# Antibody Fv designs against a Myroides marinus tetratricopeptide repeat-containing protein

Target sequence: MSIECIRHIENSCEIKQRLALEQESQNNYTVAINYYLEALGRIELLCSSYNAYIELGPSLYIQYIETSLKLAKLYKKEDHYDKYHAVIHKIKSFIINLKSTLNNNKTILNQLNSITEKIN

Starting design, numbered sequentially along each chain: VH: QVQLQESGPGLVAPSQSLSITCTVSGFSLSKRSVNWVRQPPGKGLEWLGMILSSGRTFYNSALKSRLSISKDNSKSQVFLKMNSLHTDDTARYYCARGLGTRGMYWGQGTTLTVSS VL: DIVLTQSPASLSASVGETVTITCRASGNIDDELAWYQQKQGKSPQLLVYYADSLADGVPSRFSGSGSGTQYSLKINSLQPEDFGSYYCQHSYSYPWTFGGGTKLEIK

All structures and binding effects described here were predicted by computation, not measured.

## Round 1: VH Leu52→Glu

VH Leu52→Glu was predicted to reduce affinity sharply. In CDR-H2, leucine had rested against target Tyr81 and Asp82, whereas the variant could not be placed reliably. Glutamate probably sacrificed nonpolar contact and repelled the aspartate.

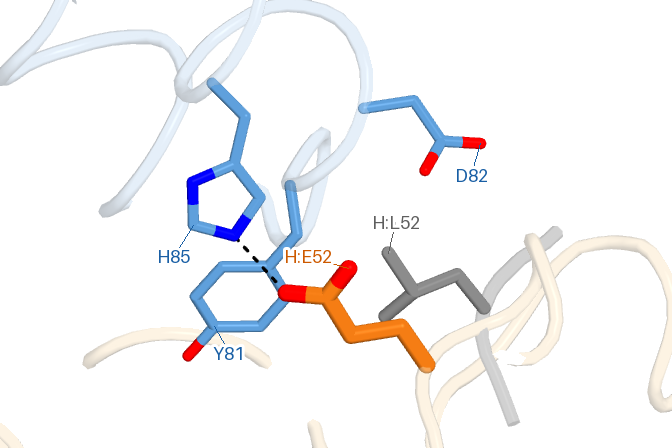
VH Leu52→Glu with target Tyr81, Asp82 and His85, showing the old side chain gray, the new one orange and target residues blue. The close-ups each come from a single predicted structure, whose polar contacts are dashed; only those that persist from model to model count as bonds in the text.

## Round 2: VH Phe58→Leu

VH Phe58→Leu seemed not to matter for predicted binding and was not kept. The CDR-H2 phenylalanine lay against target His85, which leucine only grazed, suggesting that this ring contact contributed little.

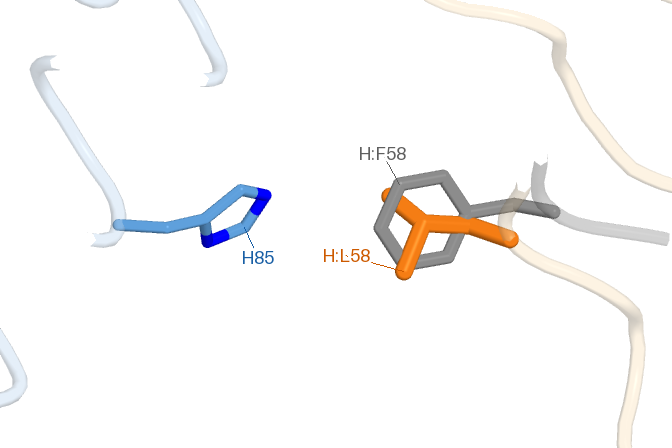
VH Phe58→Leu with target His85.

## Round 3: VH Thr101→Leu

For VH Thr101→Leu, the model expected binding to rise, and the variant became the working design. This CDR-H3 residue already touched target Lys76 and Lys77. Leucine also reached Lys73 and formed a backbone-to-backbone hydrogen bond with Lys76, while VL Asp30 and Glu32 gained salt bridges to Lys73. The larger nonpolar group probably suited the lysines' hydrocarbon stems.

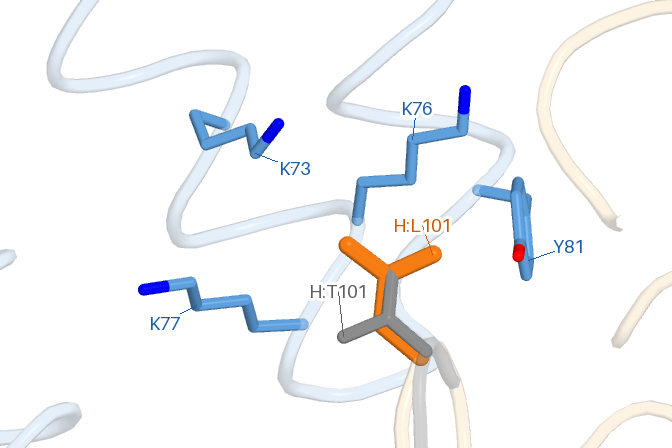
VH Thr101→Leu with target Lys73, Lys76, Lys77 and Tyr81.

## Round 4: VH Gly98→Ala/Leu101→Ser

VH Gly98→Ala/Leu101→Ser bound far more weakly than the working design in the prediction. In CDR-H3, alanine brushed target Asp79, as glycine had, and also Tyr81. Serine kept only leucine's contact with Lys77. VH Ser33 and Gly100 lost backbone hydrogen bonds to Asp79, and VL Glu32 lost its Lys73 salt bridge. Either change may have unsettled the loop.

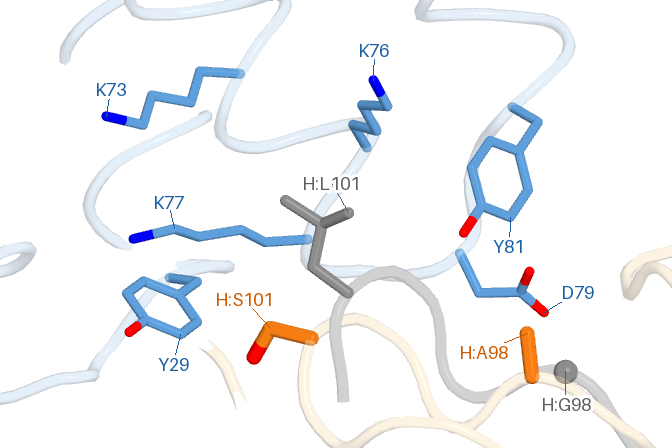
VH Gly98→Ala/Leu101→Ser with target Lys73, Lys76, Lys77, Asp79 and Tyr81.

## Round 5: VH Ser33→Thr

VH Ser33→Thr was predicted to make a binder superior to the working design and was carried forward. The CDR-H1 threonine preserved serine's backbone and side-chain hydrogen bonds to target Asp79 and added close contact with Asp79 and Tyr81. VH Ser53 gained a backbone hydrogen bond to Asp82. The extra methyl group probably filled space without costing the hydroxyl.

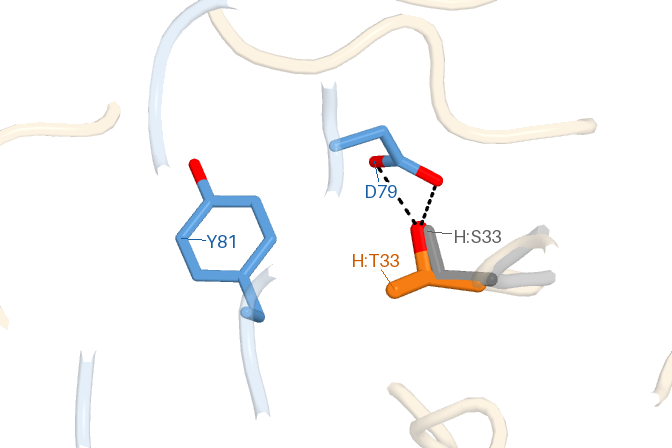
VH Ser33→Thr with target Asp79 and Tyr81.

## Round 6: VL Ser91→Asp

VL Ser91→Asp was expected to leave the binder about equally potent and was not adopted. Both residues hydrogen-bonded to target Lys76 through the CDR-L3 backbone, which may explain why another small side chain was tolerated. VL Tyr50 gained a hydrogen bond to Lys73 without evident benefit.

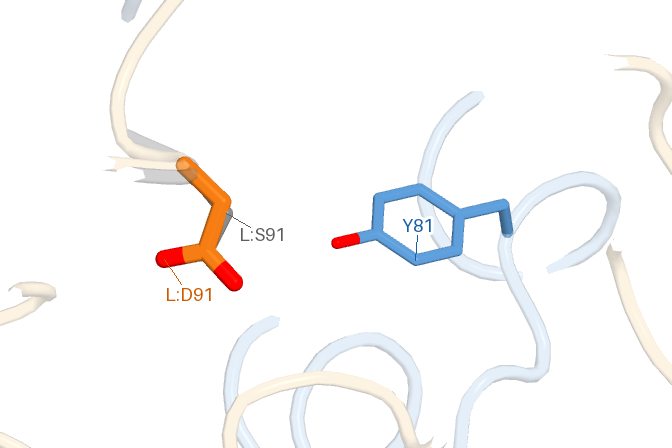
VL Ser91→Asp with target Tyr81.

## Round 7: VL Tyr50→Lys

VL Tyr50→Lys was an affinity-reducing change in the model. The CDR-L2 tyrosine had leaned on target Lys73 and Lys77. Lysine instead put a positive charge near Lys77, and VL Glu32 lost its Lys73 salt bridge. Repulsion and lost ring contact probably both contributed.

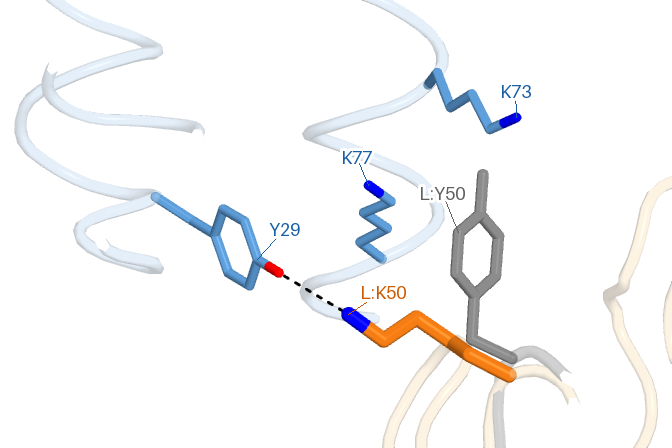
VL Tyr50→Lys with target Tyr29, Lys73 and Lys77.

## Round 8: VL Ser91→Tyr

VL Ser91→Tyr seemed to hurt predicted binding badly. Serine's backbone hydrogen bond to target Lys76 disappeared, tyrosine found no lasting partner, and the binder shifted. VH Leu101 lost its side-on contact with Lys76, and the VL Glu32 salt bridge to Lys73 broke. Since aspartate was tolerated, the ring was probably too bulky.

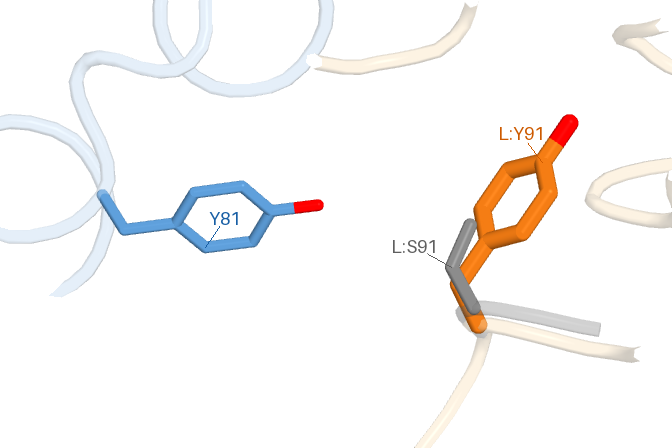
VL Ser91→Tyr with target Tyr81.

## Round 9: VH Arg102→Lys

For VH Arg102→Lys, the model expected binding to hold, and arginine stayed. This CDR-H3 residue had formed a salt bridge with target Glu78 in the starting design. By now neither arginine nor lysine engaged the target consistently, so the swap probably had little to disturb.

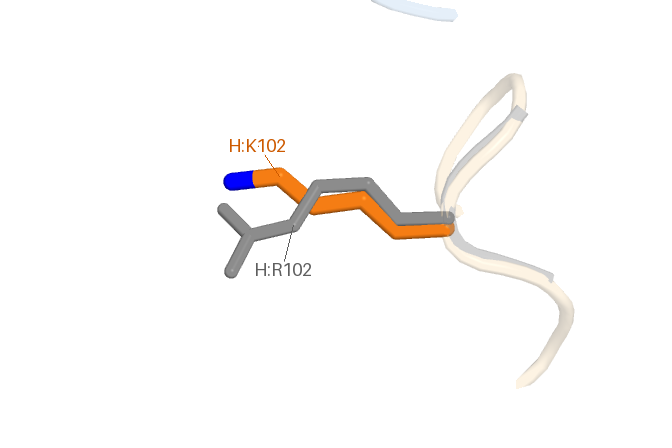
VH Arg102→Lys, with no target residue near enough to draw.

## Round 10: VL Tyr92→Gln/Tyr94→Asp

Against the working design, VL Tyr92→Gln/Tyr94→Asp was computed to bind much more weakly. In CDR-L3, glutamine retained the backbone hydrogen bond to target Lys76 but not tyrosine's bond to the Lys118 backbone. Tyr94 had both lain against and hydrogen-bonded to target His85, which aspartate scarcely reached. The shorter side chains apparently lacked reach, though their effects could not be separated.

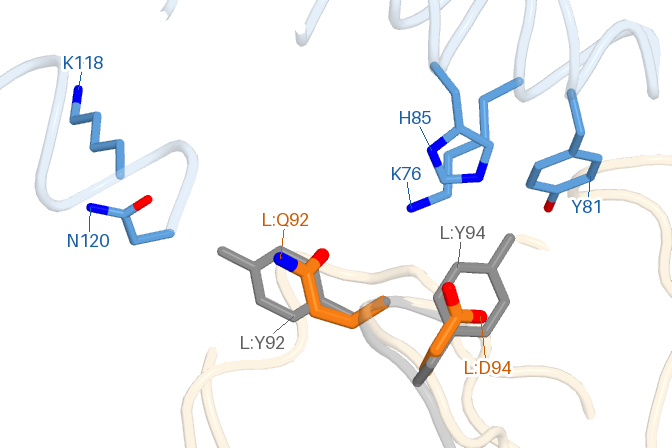
VL Tyr92→Gln/Tyr94→Asp with target Lys76, His85, Lys118 and Asn120.

## Round 11: VH Leu101→Lys

VH Leu101→Lys was predicted to make the binder far inferior to the working design. Lysine abandoned leucine's contacts with target Lys76 and Lys77 for Tyr29 and a salt bridge to Glu78. VH Arg102 also paired with Glu78, but VH Thr33 lost its hydrogen bonds to Asp79. The new salt bridges apparently could not compensate for the disrupted grip.

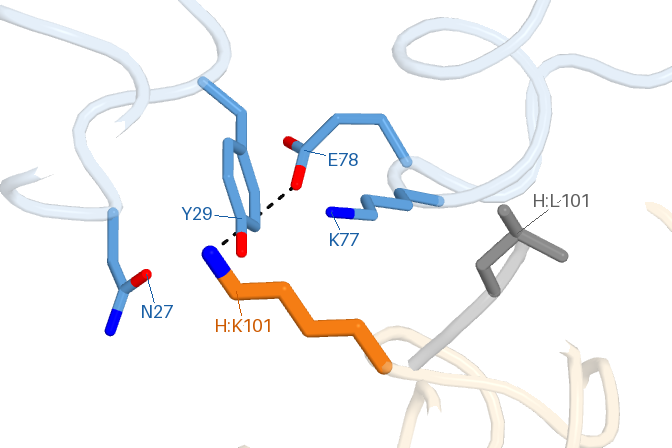
VH Leu101→Lys with target Asn27, Tyr29, Lys77 and Glu78, the old binder overlaid on the new pose.

## Round 12: VH Ser53→Phe

VH Ser53→Phe was expected to render the binder less potent. The CDR-H2 backbone still hydrogen-bonded to target Asp82, and the ring added contact with Asp79 and His80, but VH Arg32 lost its contact with Asp79. A bulky nonpolar group may fit poorly against this polar target loop.

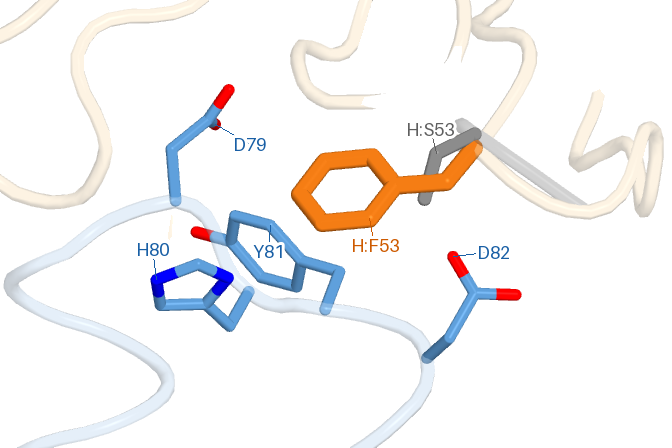
VH Ser53→Phe with target Asp79, His80, Tyr81 and Asp82.

## Round 13: VH Phe58→Ser/VL Tyr92→Asp

VH Phe58→Ser/VL Tyr92→Asp lowered the predicted affinity. Serine lost phenylalanine's contact with target His85. Aspartate kept the backbone hydrogen bond to Lys76 but, like glutamine earlier, lost the bond to the Lys118 backbone. That recurring loss hinted at a role for VL Tyr92, although it was never changed alone.

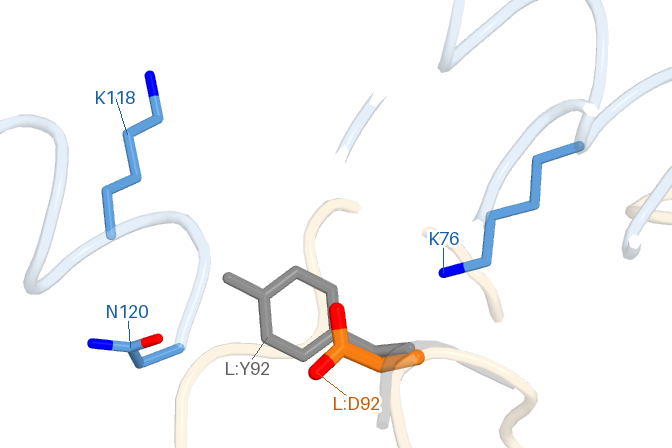
VL Tyr92→Asp with target Lys76, Lys118 and Asn120.

## Round 14: VH Thr33→His/Ser54→Asn

VH Thr33→His/Ser54→Asn seemed to hurt binding greatly in the model. Histidine still touched target Tyr81 and hydrogen-bonded to Asp79, but no longer through its backbone. In CDR-H2, asparagine merely rested against Asp82, giving up serine's hydrogen bonds. VH Arg32 gained a salt bridge to Asp79, while VH Leu52 lost contact with Asp82. Either larger residue may have spoiled the close fit around these aspartates.

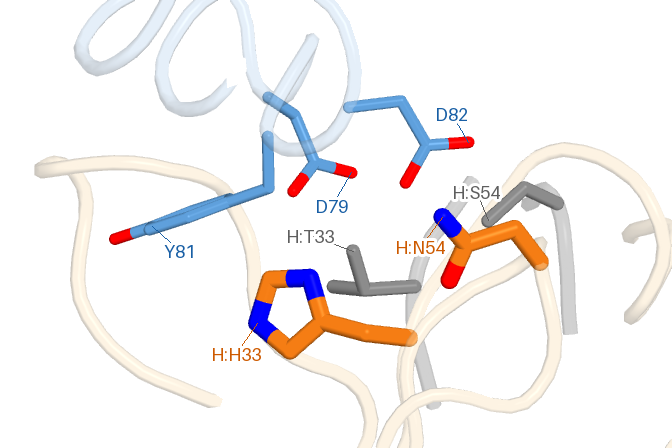
VH Thr33→His/Ser54→Asn with target Asp79, Tyr81 and Asp82.

## Round 15: VH Met104→Thr/VL Trp96→Phe

For VH Met104→Thr/VL Trp96→Phe, the model expected binding to rise, and both changes were kept. Neither residue at CDR-H3 position 104 contacted the target consistently, and the CDR-L3 phenylalanine met target Tyr81 as tryptophan had. VH Met50 gained contact with Tyr81, VH Leu101 moved from Lys76 to Asp79, and VH Arg32 and Gly100 lost hydrogen bonds to Glu78 and Asp79, respectively. These mixed shifts did not clearly explain the gain or show which change caused it.

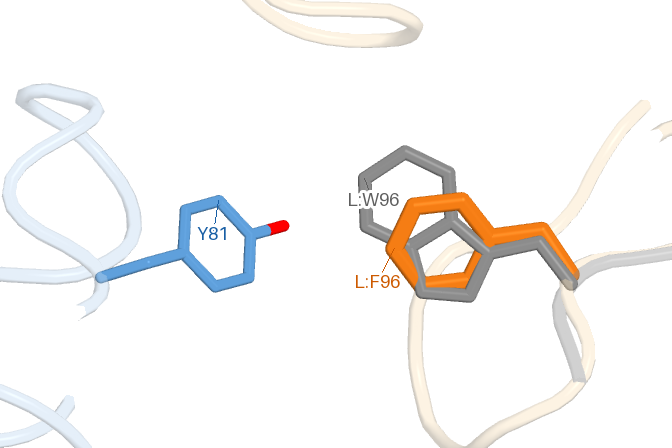
VL Trp96→Phe with target Tyr81.

## Round 16: VH Met50→Lys

Compared with the working design, VH Met50→Lys was predicted to bind far more weakly. The CDR-H2 methionine had nestled against target Tyr81, but the variant yielded no reliable complex. Burying a charge beside that ring was probably costly.

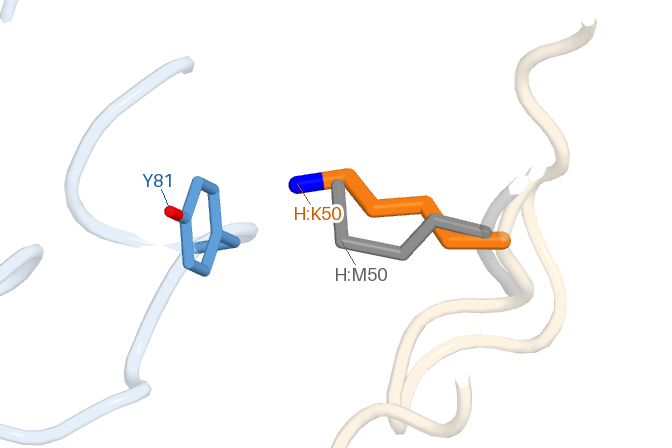
VH Met50→Lys with target Tyr81, the variant overlaid on the earlier design's pose.

## Final design

The best design came from round 15 and carried VH Ser33→Thr/Thr101→Leu/Met104→Thr and VL Trp96→Phe. It was predicted to bind far better than the starting design, with a confidently modelled interface.

Final sequence: VH: QVQLQESGPGLVAPSQSLSITCTVSGFSLSKRTVNWVRQPPGKGLEWLGMILSSGRTFYNSALKSRLSISKDNSKSQVFLKMNSLHTDDTARYYCARGLGLRGTYWGQGTTLTVSS VL: DIVLTQSPASLSASVGETVTITCRASGNIDDELAWYQQKQGKSPQLLVYYADSLADGVPSRFSGSGSGTQYSLKINSLQPEDFGSYYCQHSYSYPFTFGGGTKLEIK

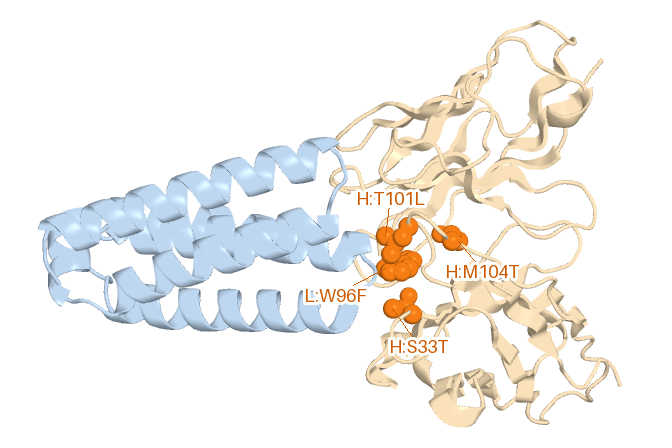
The final complex, with the target pale blue, the binder pale orange and side chains differing from the start as orange spheres.

## What the predictions favor

The predictions favored small hydroxyl side chains, VH Thr33 and Ser54, hydrogen-bonding to target Asp79 and Asp82, with VH Ser53 staying small. Target Tyr81 suited a nonpolar surround of VH Met50, VH Leu52 and VL Phe96. Leucine was the best residue tried at VH 101.

Target Lys73 and Lys76 paired with acidic VL Asp30 and Glu32, and Lys77 with the ring of VL Tyr50. VL 91 needed to stay small. VL Tyr92, near target Lys76 and Asn120, and VL Tyr94, at His85, appeared worth keeping, though the evidence came only from paired changes. VH 58 and 102 tolerated conservative swaps.

The changes to avoid were charged residues at VH 50 or 52, lysine at VH 101 or VL 50, and bulky rings at VH 53 or VL 91.